Student: The target is a DUF366 family protein from the Asgard group, with this sequence: MTLIGHPIINWVGSTIEIKLIDFSNRESYTGKQIHPLWALDNLGIAGDSFVIFRGSMNISREEMIDVRDIVRERTMADILIAGDDCLHFIIEMFDDQPANLKIAYHRLHLLAFIVQRFLEQELQIALEKKGTDLYYQGQKINVAIATCSNNSAKIHFGLNVVSTGVPAHVKAIGLKEINRDIVLENLALTIAKTFITELEAIKDDLTKSRTF

The starting minibinder is: RNQRLYAALQELLRIFRENQGRLSPAEQKVTQRLVRRVFDLIEAIANGGDEDDDEAEFNEILEEVKEAEKSNSPSARAVMKAFLRVLRAIEEQ

Predicted structure:
């Protein structure tokens, strides 16, 4: 039941499902994972989801959605977004109809802050955040993008586990190159749970104040 | 109108999650495909697709849901009734 919505039909929305795919099953992020209903088709998860997996990154030209990357790709022959080993977060949210790209980017920025906080704590380092990009000593540690269709908003956040396979024009670093003993599964689950807790807290705040 | 469709969709997703573990593998596959088809239909309508194609797809989904509702499984019937409420909300748009 929504406390600020229409009282006739006020059903509780879906719970956000966290799914960690066993990291021994290395899956490549190709961009297809940010298409609508990917978690439904591949994991049987209907509704809001936060999917975690580990594997390479290799985005073809036809799957690119970042306009800056598309422009740069036109001047280069090589794949611009790649990496040998990444920690991937794929989020799909159905809580707006139509889905709202502005809200999706607010959520992506929130996720980037959450990631920054836990990485700084876990690795005992300082990171620089530039938008949704995180840097350690000028070395990029992640990729991030949001998109939407009518039915859902989608986010990909990828953290380099290693810097190998990243295109030469990107000065990159990976988490295990900073600390080889980092426990990726626990980090990923902590990030996901914190993100979901924040989204639920925001949802609860919608009834905190009246509007004019 | 959009509020009725939104509410019906959220209810379908909730009911699917609550009942998914009690569905047979075959029932899960049918249900998963129907969720995909319903969301694709909503997307097509919102994007100004061909009205005849959208109506044909609506009717195909409706017939499959009505047939699946004949199941002896209470969980399968609950999910199919939730699909019918979504289809009714689409039709009323």
């Amino acid at each position: 039941m929504t406390l600020i919505g229409h009282p006739i039909i006020n059903w509780v929305g879906s719970t956000i499902e966290i799914k960690l795919i066993d990291f021994s099953n290395r899956e490549s992020y190709t961009g297809k994972q940010i298409h609508p209903l990917w978690a439904l088709d591949n994991l049987g998860i209907a509704g809001d989801s936060f999917v975690i997996f580990r594997g390479s990154m290799n985005i073809s030209r036809e799957e690119m959605i970042d306009v800056r990357d598309i422009v740069r790709e036109r001047t280069m022959a090589d794949i611009l977004i790649a990496g040998d080993d990444c920690l991937h977060f794929i989020i799909e949210m159905f809580d707006d109809q139509p889905a709202n790209l502005k809200i999706a980017y607010h959520r992506l920025h929130l996720l980037a802050f959450i990631v920054q906080r836990f990485l700084e704590q876990e690795l005992q380092i300082a990171l620089e955040k530039k938008g949704t990009d995180l840097y350690y000593q000028g070395q990029k540690i992640n990729v991030a993008i949001a998109t939407c269709s009518n039915n859902s908003a989608k986010i990909h956040f990828g953290l380099n586990v290693v810097s190998t396979g990243v295109p030469a024009h990107v000065k990159a670093i990976g988490l295990k190159e900073i600390n080889r003993d980092i426990v990726l599964e626990n980090l990923a689950l902590t990030i996901a749970k914190t993100f979901i807790t924040e989204l639920e807290a925001i949802k609860d705040d919608l009834t905190k104040s009246r509007t004019f | 109108r959009n509020q009725r469709l939104y509410a019906a969709l959220q209810e379908l997703l909730r009911i699917f999650r609550e009942n998914q573990g009690r569905l047979s593998p075959a029932e899960q596959k049918v249900t998963q495909r129907l969720v995909r088809r319903v969301f694709d239909l909503i997307e097509a309508i919102a994007n100004g697709g061909d009205e005849d194609d959208d109506e044909a797809e609506f009717n195909e989904i409706l017939e499959e849901v009505k047939e699946a509702e004949k199941s002896n499984s209470p969980s399968a019937r609950a999910v199919m009734k939730a699909f019918l409420r979504v289809l009714r909300a689409i039709e009323e748009q």

Tutor: All structures and outcomes here are model predictions, so experiments might show something different.

Student: The first trial is L13I, where the binder's leucine rests against target A46 and G47. What happens?

Tutor: It ranks better and becomes the baseline. I13 keeps only the contact with target G47. Its branched shape may fit this spot well, but the contacts don't explain the gain.

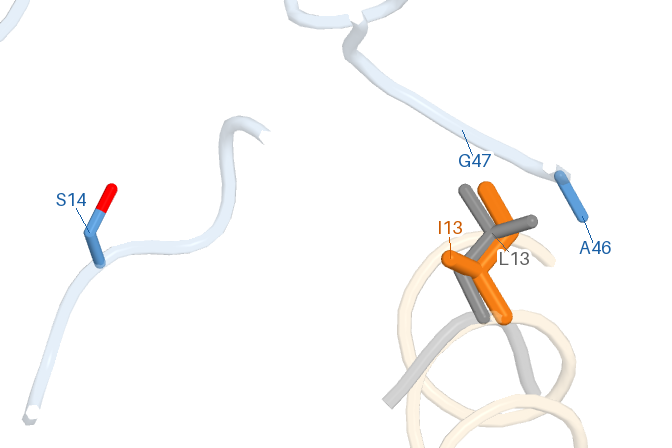
Binder swap L13I near target S14, A46 and G47, with the old side chain gray, the new one orange and target residues blue. The close-ups each come from a single predicted structure, whose polar contacts are dashed; the text counts only contacts that most of the models share.

Student: What if I13F replaces that isoleucine over target G47?

Tutor: The design is predicted to bind far worse, so I13 stays. The ring reaches target A46, G47 and F94, but binder Q32 and E43 lose hydrogen bonds to the target backbone. In this setting, the bulk may disturb the fit elsewhere.

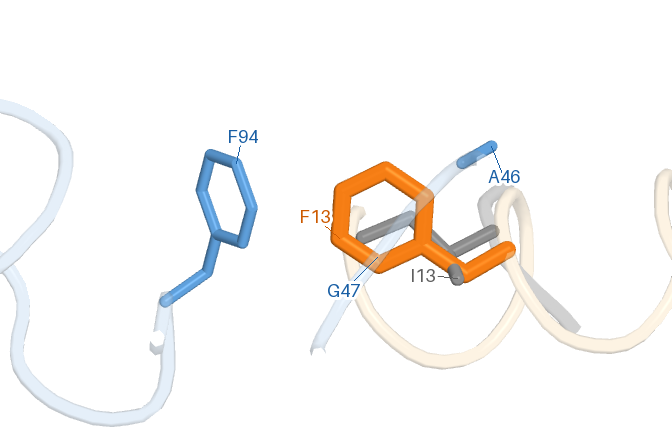
Binder swap I13F with target A46, G47 and F94.

Student: Next come F16Y, F39N and E43F together. What do the old residues touch?

Tutor: Binder F16 lies against target A46, F39 against target L37, F94 and N151, and E43 hydrogen-bonds to target N150 and N151. The trio ranks far worse. The binder shifts, and although Y16 gains a hydrogen bond to target G44, N39 touches only L37 and F43 makes no hydrogen bonds. The losses at 39 and 43 are plausible causes, though neither is isolated.

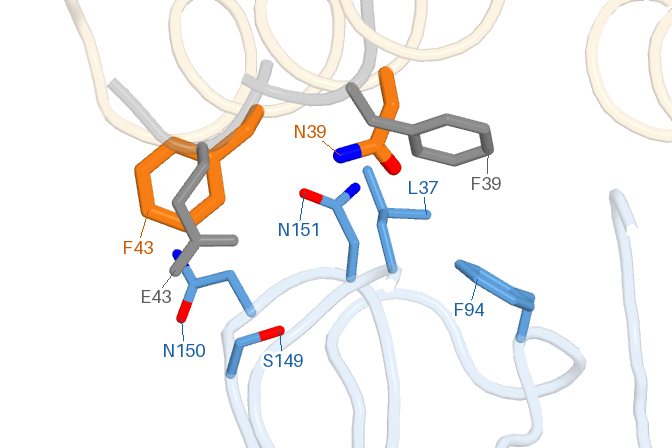
Binder swaps F39N and E43F with target L37, F94, N150 and N151.

Student: And Q20L, F39D and I42V?

Tutor: Binder Q20 hydrogen-bonds to the backbone of target G44, F39 covers target L37 and F94, and I42 just grazes target N150 and N151. This variant is far less likely to bind, by the model, which finds no reliable pose. Putting a charge against greasy side chains could be costly, as could removing the amide of Q20.

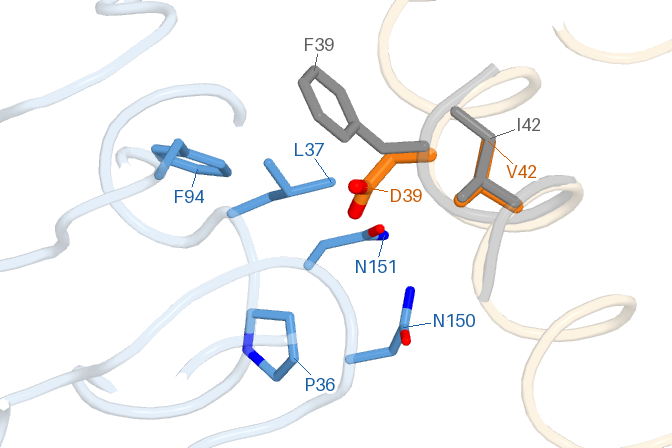
Binder swaps F39D and I42V, overlaid on the baseline pose, with target L37, F94 and N151.

Student: Binder R17 hydrogen-bonds to the backbone of target T15, A46 and D48, and forms a salt bridge with target E17. How does R17D fare?

Tutor: It is predicted to destabilize the complex greatly, and no trustworthy pose emerges. Aspartate is short, cannot donate those hydrogen bonds and brings negative charge to an acidic area.

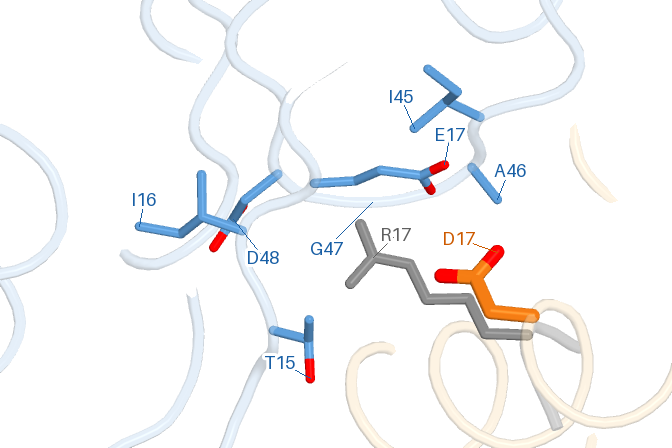
Binder swap R17D with target T15, E17, A46 and D48.

Student: What about R17L, an uncharged residue facing those same partners?

Tutor: That also ranks far worse, with no dependable placement. Charge repulsion therefore can't be the whole story. Both swaps probably suffer from losing arginine's reach and hydrogen-bond donors.

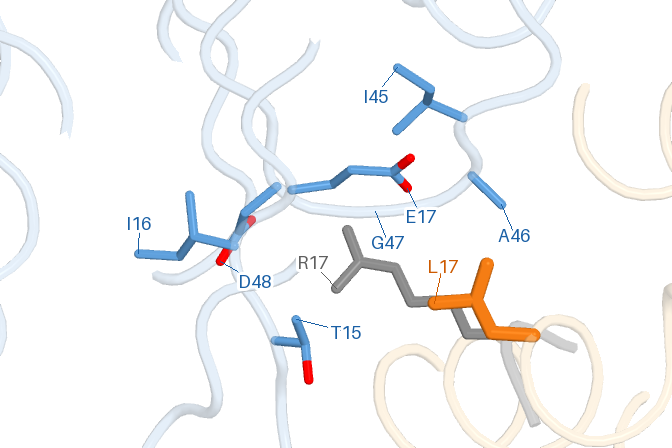
Binder swap R17L with target T15, E17, A46 and D48.

Student: Then Q20E with E43R, changing the residues that bond to target G44 and to target N150 and N151?

Tutor: Predicted binding is far worse, and the pose is uncertain. Glutamate cannot donate to a backbone carbonyl as glutamine can, while arginine turns position 43 from an acceptor into a larger donor. Either might be responsible.

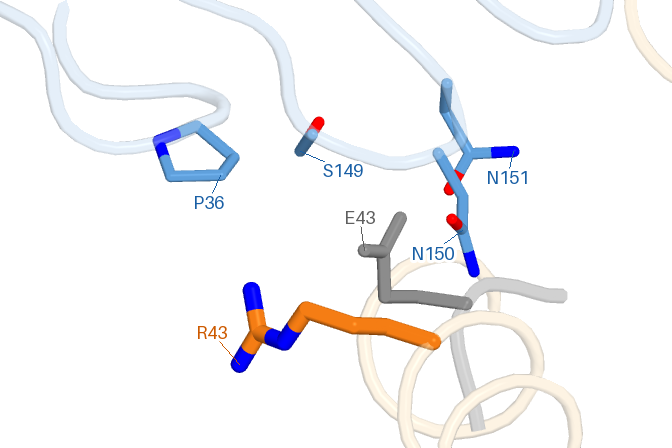
Binder swap E43R with target S149, N150 and N151.

Student: How about Q20S, V35L and R36Y?

Tutor: Binder Q20 bonds to target G44, V35 touches target L40, and R36 lies on target L37 while pairing with D41. The combination ranks far worse, and the model cannot place it confidently. Tyrosine can't form the salt bridge and serine may be too short, but the blame can't be divided.

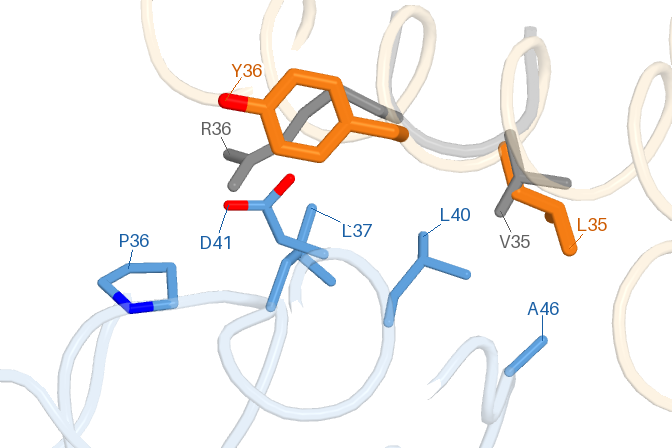
Binder swaps R36Y and V35L with target L37, L40 and D41.

Student: Binder Q32 hydrogen-bonds to the backbone of target L40 and D41, and R36 pairs with D41. What do Q32E and R36K do?

Tutor: They make the design far less likely to bind, by the model. K36 keeps the salt bridge, but E32 merely touches target L40, without the hydrogen bonds. Trading a donor for a negative charge near target D41 is the likelier problem, though lysine isn't cleared.

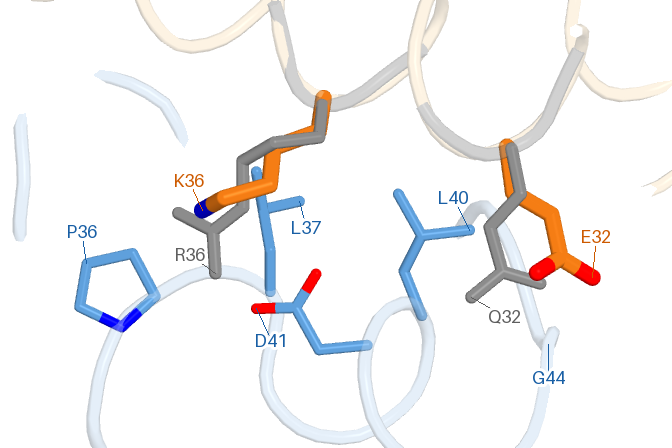
Binder swaps R36K and Q32E with target L37, L40 and D41.

Student: And V35A with F39Q, where the valine meets target L40 and the phenylalanine target L37, F94 and N151?

Tutor: The pair is predicted to bind far worse, with no convincing pose. One side chain shrinks and the other turns polar, which probably leaves the target's hydrophobic patch poorly covered.

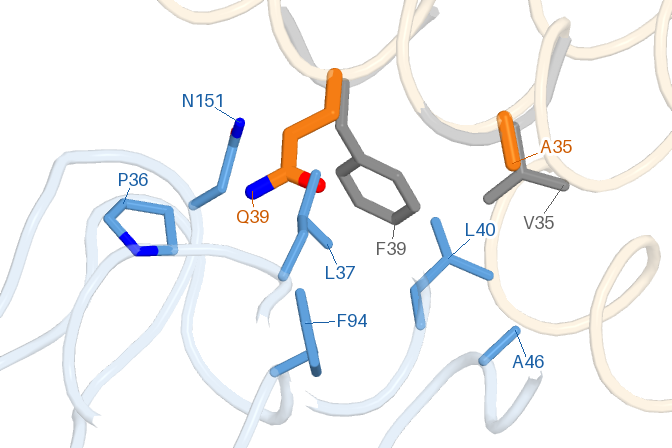
Binder swaps F39Q and V35A, overlaid on the baseline pose, with target L37, L40 and F94.

Student: What about Y6F with F39M?

Tutor: Binder Y6 touches target D95 and Q97 and hydrogen-bonds to the D95 backbone, while F39 sits on target L37, F94 and N151. This trial ranks better, and both swaps join the baseline. F6 loses the hydrogen bond but lies along target D95, D96 and Q97. M39 still covers target L37 and F94 and keeps a backbone hydrogen bond to N151. Binder E43 exchanges its bond to the target N151 side chain for one to S149, and binder R17 loses its salt bridge. Flexible, nonpolar methionine may suit the patch, but neither swap can be credited alone.

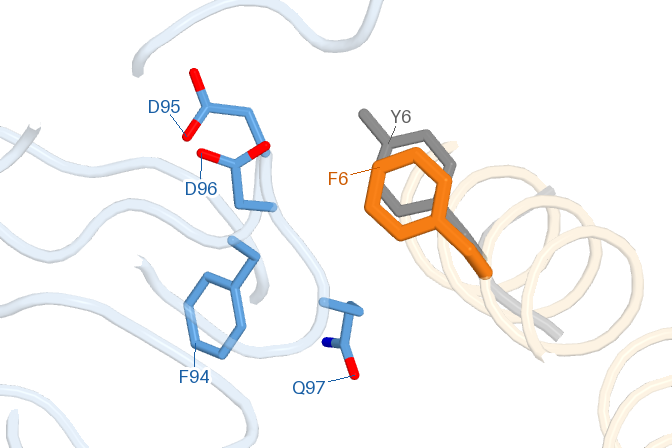
Binder swap Y6F with target D95, D96 and Q97.

Student: Next are Q32H, V35W and R36L, which currently contact the target's P36 to D41 stretch.

Tutor: Together they are predicted to destabilize the complex severely, leaving no credible pose. Leucine gives up the salt bridge to target D41, tryptophan may crowd target L40, and histidine may miss the backbone bonds.

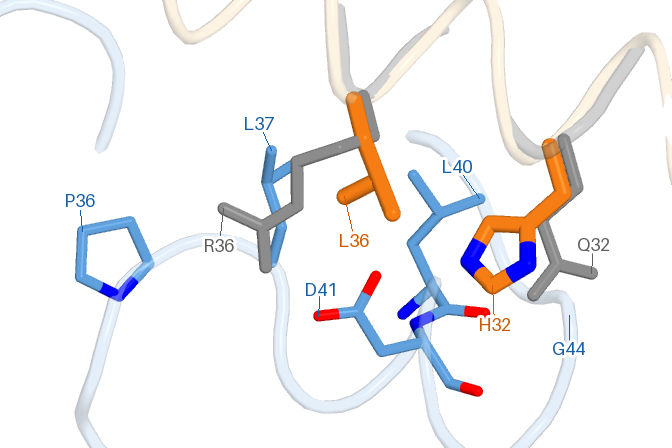
Binder swaps R36L and Q32H, overlaid on the baseline pose, with target L37, L40 and D41.

Student: Binder I13 still touches target G47. How does I13F do on this baseline?

Tutor: It ranks about the same, so I13 remains. The ring again reaches target A46, G47 and F94, this time without costing hydrogen bonds elsewhere. Perhaps binder F6 and M39 leave more room for it. A swap's effect can depend on its surroundings.

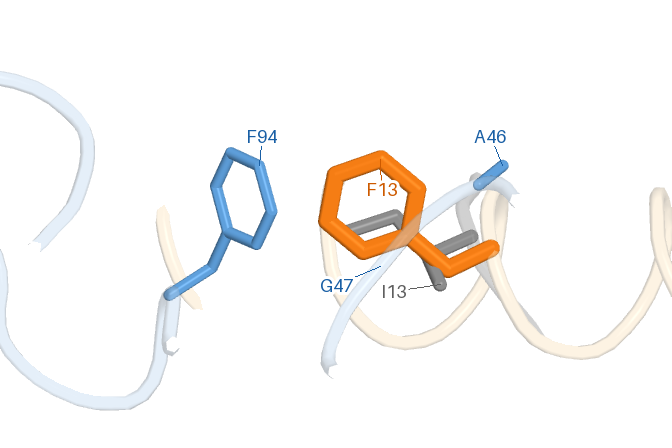
Binder swap I13F with target A46, G47 and F94.

Student: And I15A, F16Y and F58A?

Tutor: Binder I15 and F58 have no consistent contact with the target, while F16 touches target A46. The variant is more likely to bind, by the model, and all three swaps carry forward. Y16 keeps that contact, adds one with target G44 and hydrogen-bonds to its backbone. The new hydroxyl is an appealing explanation, but the alanines, still off the interface, could act through the binder's fold.

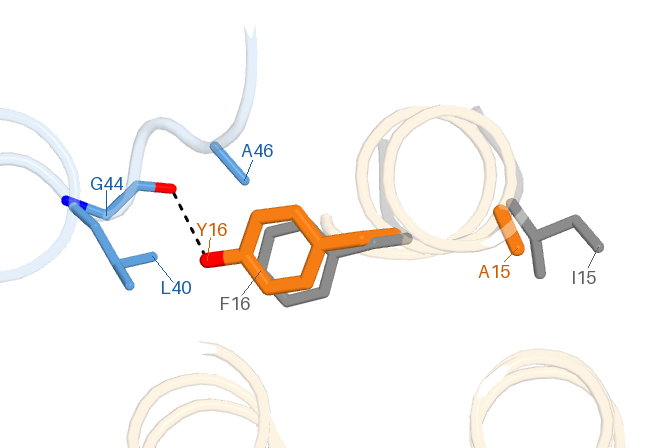
Binder swaps F16Y and I15A with target L40, G44 and A46.

Student: What about I13F, Q20K and A46G? Binder I13 touches target G47, Q20 bonds to target G44, and the binder's own A46 touches target N150.

Tutor: Predicted binding is worse. F13 makes its usual contacts, and K20 keeps the G44 bond while adding a salt bridge to target E17. However, G46 hardly reaches target N150, and binder R17 loses its bond to target T15. Those losses may outweigh the new charge pair.

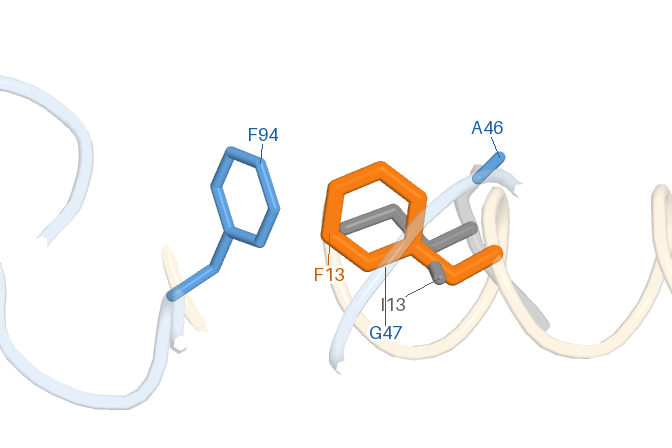
Binder swap I13F with target A46, G47 and F94.

Student: And just I13F and A46G, at those contacts with target G47 and N150?

Tutor: This ranks worse too, so the drop doesn't require K20. Binder F6 loses target D96, and binder E43 trades its bond to target S149 for one to N151. Glycine removes a small contact and tends to loosen helices, making it a suspect, though it is never tried alone.

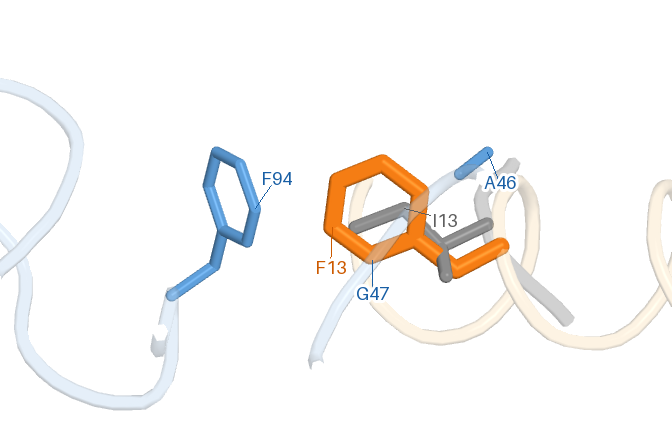
Binder swap I13F with target A46, G47 and F94.

Student: Binder I42 only brushes target Q97, N150 and N151. What does I42S do?

Tutor: Predicted binding is essentially unchanged, and the baseline stands. Serine gains a hydrogen bond to target N151, but at the rim that may only replace a bond to water.

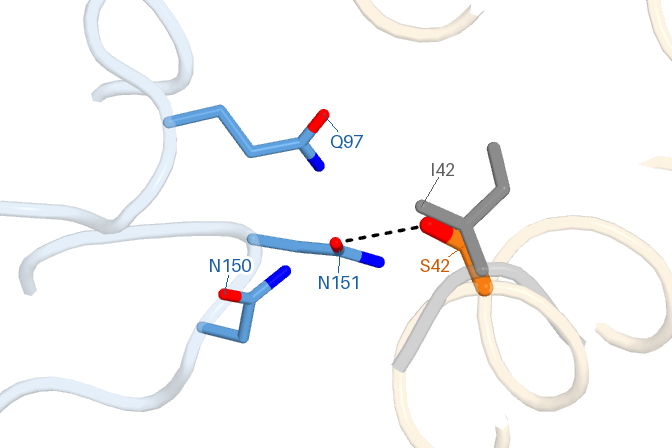
Binder swap I42S with target Q97, N150 and N151.

Student: And Q28D with E43F?

Tutor: Binder Q28 grazes target G44, while E43 hydrogen-bonds to target S149, N150 and N151. The pair is predicted to bind worse. D28 has no lasting contact, and F43 rests on target F94 and N151 without those bonds. The binder shifts, as in the earlier trial containing E43F, and its Q10 loses a hydrogen bond to the target F94 backbone. This suggests that the glutamate helps position the binder.

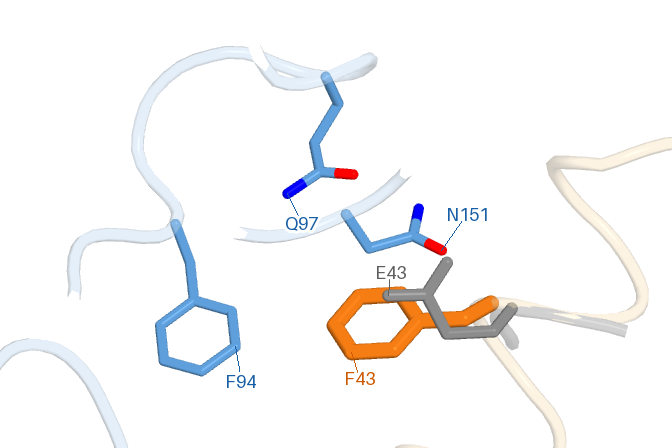
Binder swap E43F, with the old binder overlaid on the new pose, near target F94, Q97 and N151.

Student: Which design is best overall?

Tutor: The one carrying Y6F, L13I, I15A, F16Y, F39M and F58A, which ranks far better than the start and has a confidently predicted interface: RNQRLFAALQELIRAYRENQGRLSPAEQKVTQRLVRRVMDLIEAIANGGDEDDDEAEANEILEEVKEAEKSNSPSARAVMKAFLRVLRAIEEQ

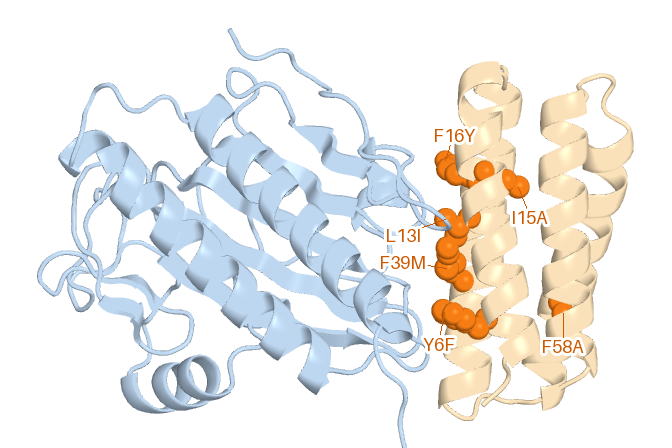
The whole final complex, with the target pale blue, the binder pale orange and side chains that differ from the start as orange spheres.

Student: So what does this target want from a binder?

Tutor: The predictions favor hydrogen bonds to its exposed backbone, flanked by nonpolar packing. On the binder's first helix, the clearest case is R17, reaching target T15, A46 and D48. The best design also has Q10 bonding to target F94, Y16 and Q20 bonding to target G44, F6 along target D95 to Q97, and I13 over target G47.

On the second helix, where the evidence comes mostly from combined swaps, they favor a donor like Q32 and a nonpolar V35 at target L40, a positive R36 at target D41, and a hydrophobic M39 over target L37 and F94. Beside the target's S149 to N151, they favor an acceptor like E43, with the binder's A46 alongside.

They argue against replacing binder R17 with a short or greasy residue and, more tentatively, against acids at 20 or 32, polar residues at 39, a ring or positive charge at 43, and glycine at 46. Extra contacts alone, as with binder F13 or S42, bring no predicted gain.